# Mutating a minibinder against a phage tail assembly protein

The target was a phage tail assembly protein from Enterobacterales. Its modelled binding site was mostly helical, with some strand and loop residues.

Target sequence: MSKEELQTELQAENQNTGVAVDGGVTGDNVVTLIAPITRGDMVINTVTITDAMRHPGALRGLKLFEVMQGDVNSLIKLLPRVTSPMLTEADVYAMDSSDFSALSIQVVNFFAR

Starting binder, 82 residues: SALRELARMSPEARIRFYLRMARKYPSRRRDFVQLAELVAVFSGYGATPEERRRQIREMLRNNPRFRRFMERNKPEFLRELQ

Predicted starting complex, target first:
Amino acid sequence: MSKEELQTELQAENQNTGVAVDGGVTGDNVVTLIAPITRGDMVINTVTITDAMRHPGALRGLKLFEVMQGDVNSLIKLLPRVTSPMLTEADVYAMDSSDFSALSIQVVNFFAR
Amino acid sequence: SALRELARMSPEARIRFYLRMARKYPSRRRDFVQLAELVAVFSGYGATPEERRRQIREMLRNNPRFRRFMERNKPEFLRELQ
């Protein structure tokens, strides 16, 4: 990891620790599902967008502007790479559209923070 | 499913859908409004090409993490934005 990358991550973490430079805003990468997902004996009530979004190749095969606009086909491919608990493509395809859209904006918020 | 319908919507229809969802789910209002705005900006809905370029430049100025991501991943787009 280069010194520049380390400094960028340290600045991002400082903003995430609640330093109130811009009005007290802290990062929020968690979505509470309106329609929980049931997979076997697992029930998923909340979904977190993880730091995998920062890794090289997170958007491999995807167009950024389609992801930023909430394109369904793009996000079906992306969300399994970047969610915890991991969502399968089938989970994403079957989820409530309001929950899907809320996850889309949390992906976008990684770029705004 | 509802996602298949969303996937086929025009940009105008998606903006309207997100604004309806903002009203229906007040706890997510800001998120849905932001998503509607992003669709409008990146699809070019209701904007001339010049207005769209201006809006994207403002987003780059106001969002340093977005700007760094675009510089890293889409440098050709940034050059064409000039």
């Amino acid at each position: 990891m280069s010194k520049e990358e380390l400094q960028t991550e340290l600045q991002a973490e400082n903003q995430n620790t609640g330093v109130a430079v811009d009005g007290g805003v802290t990062g929020d990468n968690v979505v509470t599902l309106i329609a929980p997902i049931t997979r076997g004996d697992m029930v998923i009530n909340t979904v977190t967008i993880t730091d995998a979004m920062r890794h090289p190749g997170a958007l491999r095969g995807l167009k950024l502007f389609e992801v930023m606009q909430g394109d369904v086909n793009s996000l079906i491919k992306l969300l399994p790479r970047v969610t915890s608990p991991m969502l399968t493509e089938a989970d994403v395809y079957a989820m409530d559209s309001s929950d899907f859209s809320a996850l889309s904006i949390q992906v976008v918020n990684f770029f705004a923070r | 499913s509802a996602l298949r319908e969303l996937a086929r919507m025009s940009p105008e229809a998606r903006i309207r859908f997100y604004l309806r969802m903002a009203r229906k789910y007040p706890s997510r209002r800001r998120d849905f409004v932001q998503l509607a705005e992003l669709v409008a900006v990146f699809s070019g809905y209701g904007a001339t090409p010049e207005e769209r370029r201006r809006q994207i430049r403002e987003m780059l100025r106001n969002n340093p993490r977005f700007r760094r991501f675009m510089e890293r991943n889409k440098p050709e787009f940034l050059r064409e934005l000039q």

All structures were predicted, and every outcome reflects a computed assessment of the interface rather than a measurement. Each round mutated the working design, the best binder up to that point.

## Round 1: R28W

Binder loop residue Arg28 had no assignable contacts, because the starting design could not be placed reliably on the target. R28W was predicted to impair binding. Placement stayed uncertain, leaving no structural explanation.

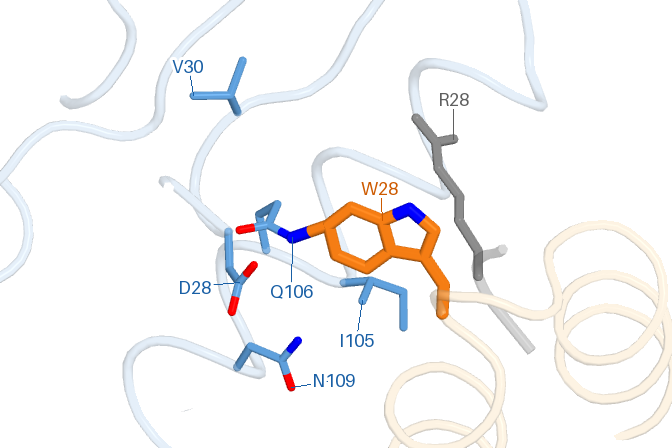
R28W near target Ile105 and Gln106, with the old side chain gray, the new one orange and target residues blue. These views use one predicted model apiece and draw its polar contacts as dashes; the discussion ignores those that don't recur across predictions.

## Round 2: R4K, R28V, F32L, R65G

These mutations replaced arginines in the binder's helix 1, a loop and helix 5, plus Phe32 in helix 3, all without known partners. Predicted affinity decreased, and no trustworthy pose emerged.

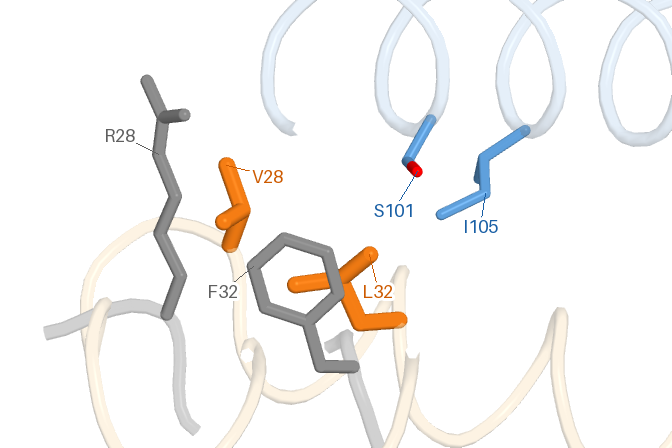
R28V and F32L with target Ser101 and Ile105.

## Round 3: A7V, Y18T, D31I

The still unplaced binder received β-branched residues at Ala7, Tyr18 and Asp31, in helices 1, 2 and 3. It came out behind in the prediction, with no dependable contacts to show why.

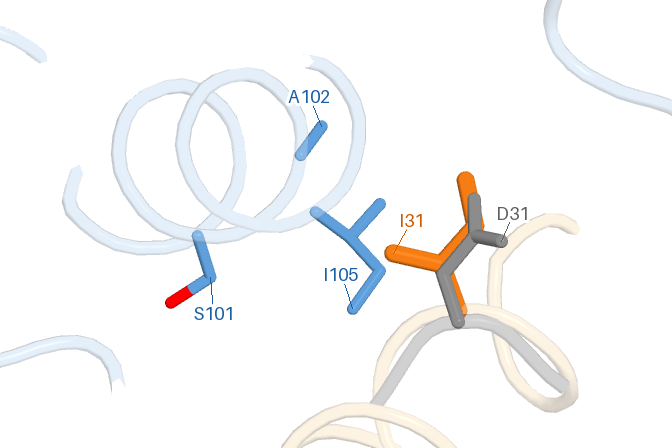
D31I with target Ser101, Ala102 and Ile105.

## Round 4: F69W, N73H

In binder helix 5, Phe69 gained a larger ring and Asn73 traded its amide for an imidazole. Predicted affinity was about unchanged, and the pose remained unresolved.

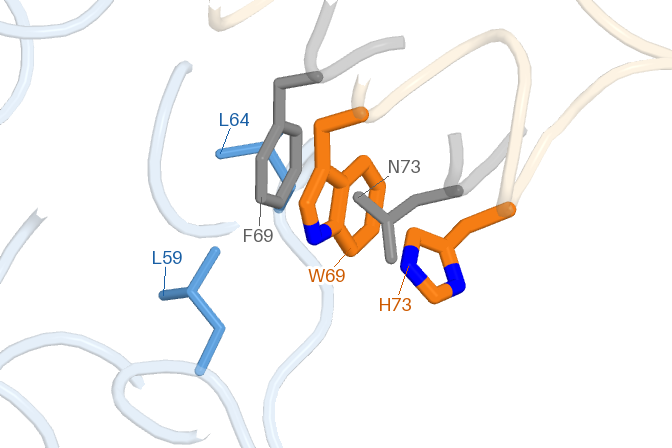
F69W and N73H with target Leu59 and Leu64.

## Round 5: A7V, F77M

A7V returned alongside a flexible methionine for Phe77 in binder helix 6. This was a poorer predicted binder, again without reliable placement, so the starting sequence remained the working design.

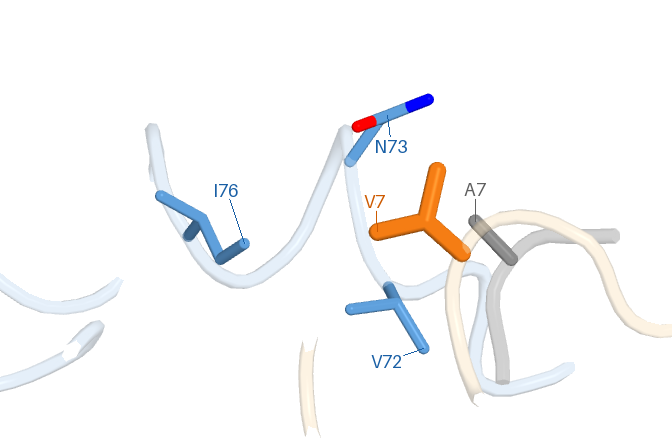
A7V with target Val72, Asn73 and Ile76.

## Round 6: M21L, D31E, F32Y

Binder Met21 in helix 2 became leucine, while in helix 3 Asp31 lengthened and Phe32 gained a hydroxyl. None had defined contacts. Predicted affinity increased greatly, and all three mutations were carried forward.

A credible pose appeared, with Leu21 against target Ser98 and Glu31 against target Ile105. Tyr32 lay over target Ser98, Ser101 and Ala102 and hydrogen-bonded to the Ser98 backbone. Such small residues let a ring approach the main chain, which may have anchored the binder, although no mutation was tested alone.

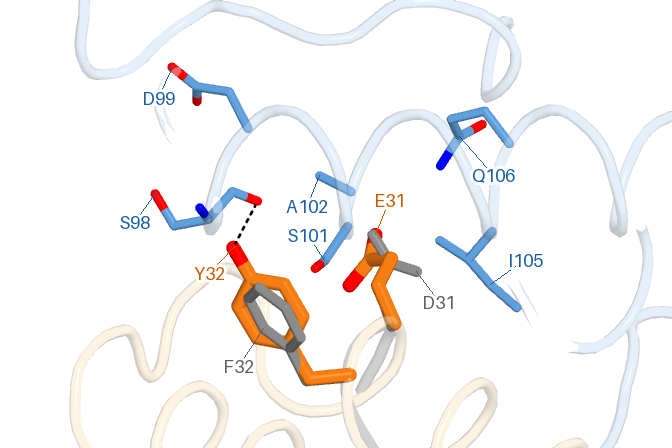
F32Y and D31E with target Ser98, Ser101, Ala102 and Ile105.

## Round 7: I15E

Ile15 in binder helix 2 rested on target Leu6. I15E left predicted binding essentially level and was not kept. Glu15 formed a salt bridge with target Lys3, perhaps offset by neighbouring binder Arg16 losing target Met1 and Leu6.

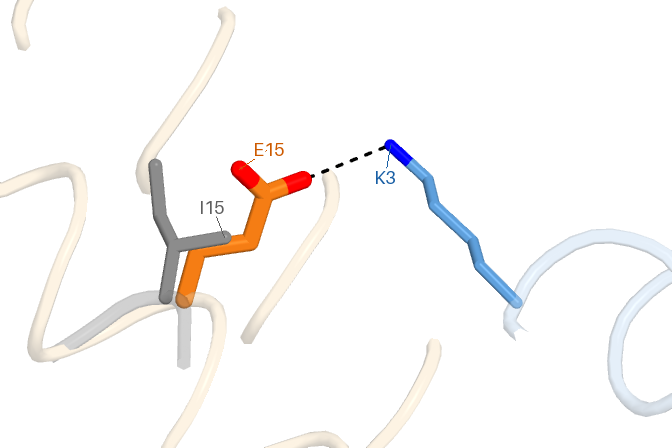
I15E with target Lys3.

## Round 8: Q34K, R65N

Binder Gln34 in helix 3 touched target Ile105, and Arg65 lay along the target's end, Phe111 to Arg113. The pair made little predicted difference and was set aside. Lys34 added a hydrogen bond to target Asn109 while Asn65 retained only Arg113, so gain and loss may have cancelled.

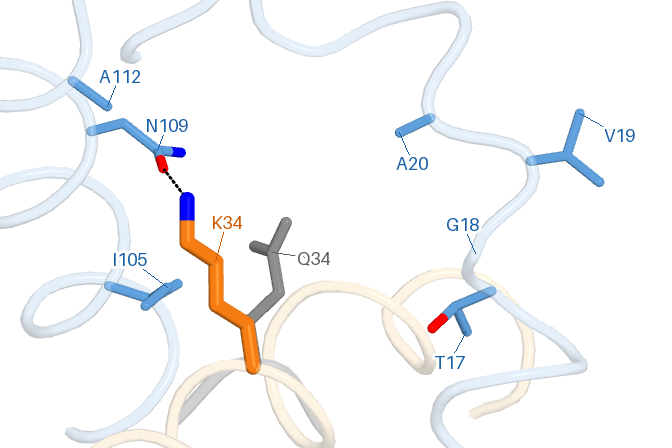
Q34K with target Ile105 and Asn109.

## Round 9: E37R, F66L

Glu37 in binder helix 3 grazed target Leu10 and Asn14. Phe66 in helix 5 touched target Met68 and shared a backbone hydrogen bond with target Phe111. The mutations were predicted to improve binding and joined the working design.

Arg37 settled against Asn14, and Leu66 kept the old contacts while also packing against Phe111. Either arginine's reach or leucine's fit in this hydrophobic patch could have been responsible.

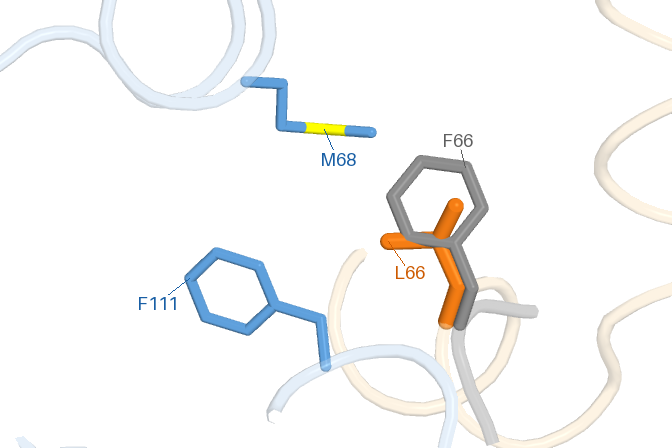
F66L with target Met68 and Phe111.

## Round 10: E31D, Y32F, Q34E, N63Q

Binder Glu31 and Gln34 touched target Ile105. Tyr32 bonded to the target backbone at Ser98, and Gln34 at Ala20 and Val21. Loop residue Asn63 skimmed target Asp22 and Ala112. The set was expected to reduce affinity.

Those backbone bonds vanished while much of the packing survived. Phenylalanine and glutamate side chains lack the necessary hydrogen-bond donors, a plausible cause.

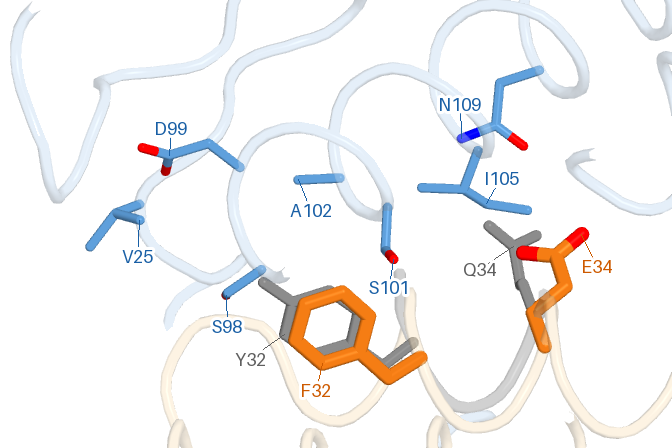
Q34E and Y32F with target Ser98, Ser101, Ala102 and Ile105.

## Round 11: Y18I

Binder Tyr18 leaned on target Ser101. Y18I came out about even in the prediction and was dropped. Ile18 made no lasting contact, but binder Phe17 and Leu35 picked up target Ser97 and Ser104, suggesting that the ring's packing was replaceable.

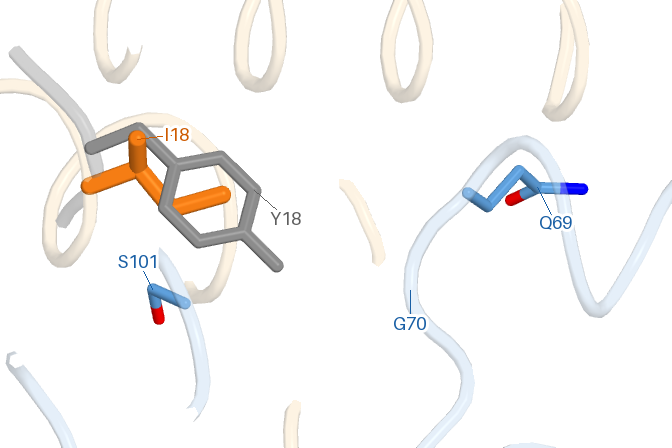
Y18I with target Gln69, Gly70 and Ser101.

## Round 12: M59Y

Met59 in binder helix 4 contacted target Val21. M59Y gave a better predicted binder and was kept. Tyr59 had no consistent target partner, so direct contacts did not explain the gain. The effect may have been indirect, since binder Gln34 acquired a hydrogen bond to target Asn109.

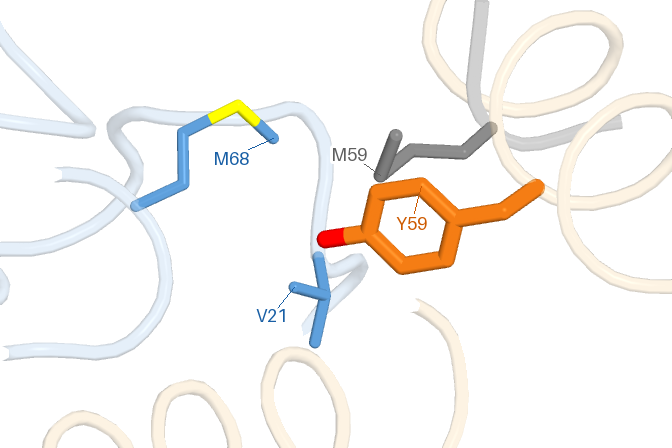
M59Y with target Val21 and Met68.

## Round 13: R16L, F17T, Q34R

In binder helix 2, Arg16 touched target Met1 and Leu6 and bonded to the Met1 backbone, while Phe17 brushed target Ser97 and Ser101. Gln34 engaged target Ile105 and Asn109. Predicted affinity decreased.

Arg34 preserved glutamine's contacts, but Leu16 could not supply the backbone bond and Thr17 lost touch. The helix 2 mutations therefore seemed the likelier cause.

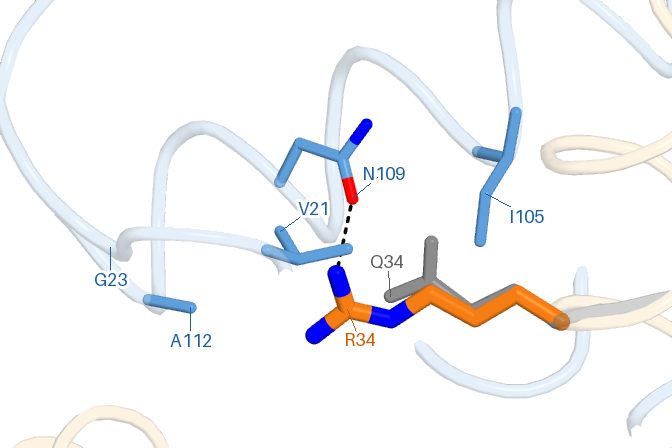
Q34R with target Ile105 and Asn109.

## Round 14: I15E, R30I, L35R, F42W

Binder Ile15 touched target Leu6. Along helix 3, Arg30 met target Thr17, Val19 and Thr26; Leu35 met target Gln69, Ser101 and Ile105; and Phe42 met target Phe65, Met68 and Gln69. The variant came out far behind in the prediction.

The binder shifted, Ile30 made only glancing contact and Trp42 lost Gln69. Arg35 hydrogen-bonded to target Met68 and Ser104, but burying a charge in leucine's place was probably costly. Glu15 again paired with target Lys3 and, having been neutral alone, was less suspect.

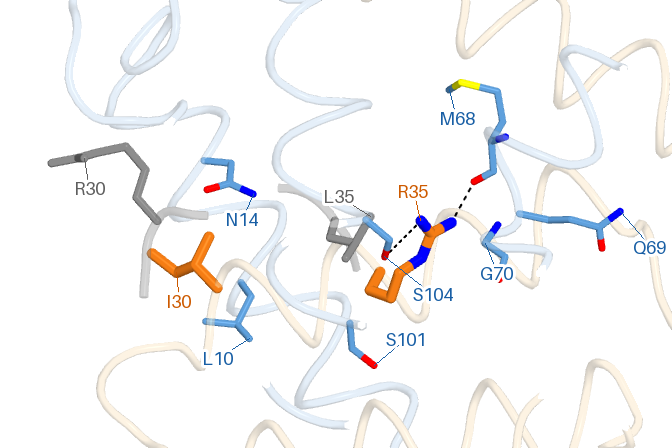
L35R and R30I with target Leu10, Met68, Gln69 and Ser104.

## Round 15: Y18R, L19I, R29M, Q34N

Binder Leu19 lay against target Glu9, Leu10 and Glu13, and Arg29 in helix 3 formed a salt bridge with that Glu13. Tyr18 touched target Ser101, and Gln34 target Ile105 and Asn109. Predicted affinity decreased sharply.

In an altered pose, Ile19 moved to target Ala102 and Met29 to target Phe100 and Ser101. Arg18 scarcely reached Ile105, and Asn34 disengaged. Losing hold of the target's acidic first helix may have displaced the binder.

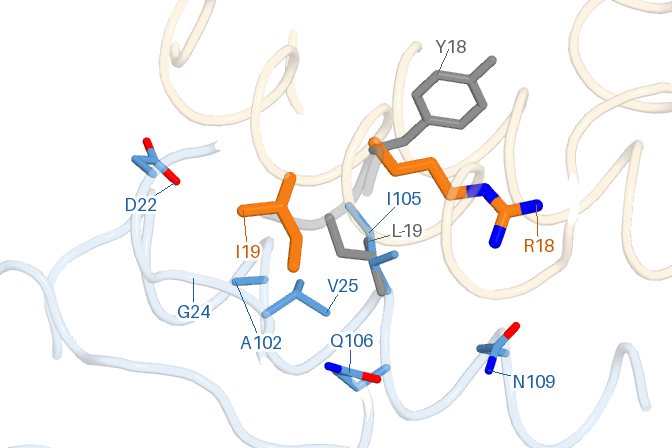
L19I and Y18R with target Ala102 and Ile105.

## Round 16: L3F, R28M, R29W, L38P

Leu3 in binder helix 1 nestled against target Tyr93, Ser97 and Phe100. Arg28 paired with target Asp99 and bonded to the target backbone at Thr32 and Ser98. Arg29 paired with target Glu13, and Leu38 touched target Val108. The mutations were predicted to impair binding severely.

The binder could no longer be placed reliably. Lost salt bridges, crowding at position 3 and a proline disrupting helix 3 were all possible causes.

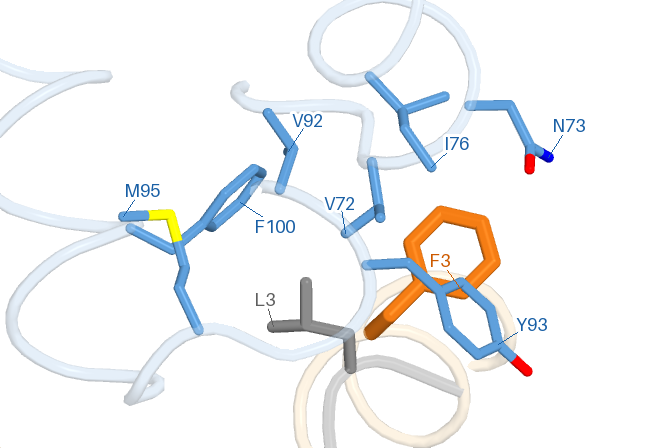
L3F with target Val72, Tyr93 and Phe100.

## Round 17: Y18H, Q34K, A40K, F69W

Binder Tyr18 touched target Ser101, and Gln34 target Ile105 and Asn109. Ala40 in helix 3 hardly reached target Leu10, while Phe69 contacted target Leu64 and Phe111. The set was expected to enhance affinity and was kept.

His18 hydrogen-bonded to Ser101, Lys34 preserved the existing contacts, and Lys40 extended to target Gln7 and Leu10. Trp69 covered target Pro56, Leu59 and Phe111. The new bond and broader packing may both have helped. F69W had been part of a neutral pair in round 4, perhaps because any benefit needed a settled pose.

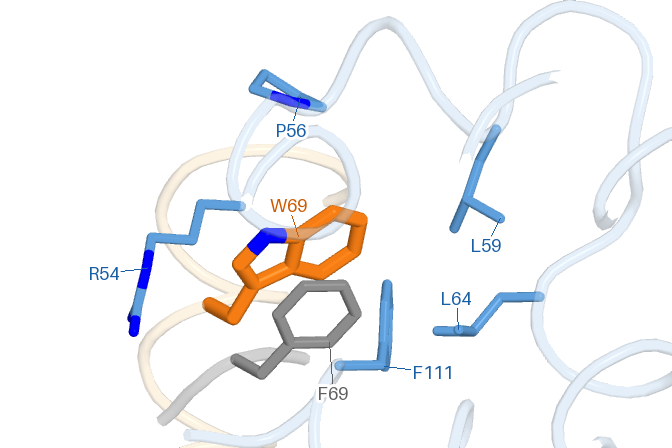
F69W with target Pro56, Leu59, Leu64 and Phe111.

## The final design and what the target wants

Round 17 produced the best design, a far better predicted binder than the start, with a confidently modelled interface. It carried Y18H, M21L, D31E, F32Y, Q34K, E37R, A40K, M59Y, F66L and F69W.

Final sequence: SALRELARMSPEARIRFHLRLARKYPSRRREYVKLARLVKVFSGYGATPEERRRQIREYLRNNPRLRRWMERNKPEFLRELQ

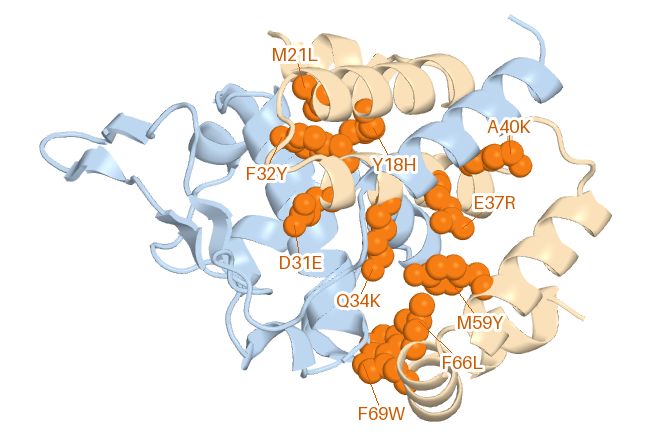
The final complex, with the target pale blue, the binder pale orange and side chains that differ from the start as orange spheres.

The predictions favored an interface built around binder helix 3: tyrosine at 32 to reach the target's Ser98 backbone, a long hydrogen-bond donor such as glutamine or lysine at 34, hydrophobic residues at 35, 38 and 42, and long side chains at 37 and 40. Around it, the preferred models had leucines at 3, 19 and 21, and arginines at 16, 23 and 28 facing target Glu9, Glu13 and Asp99. Binder Leu66 and Trp69 covered the hydrophobic patch around target Phe111. Only Tyr59 improved the prediction as a lone mutation, so the other preferences are inferences.

The predictions disfavored combinations that removed donors to the target backbone, stripped salt-bridging arginines, or put charge at 35 or proline at 38. An added salt bridge alone did not ensure higher predicted affinity.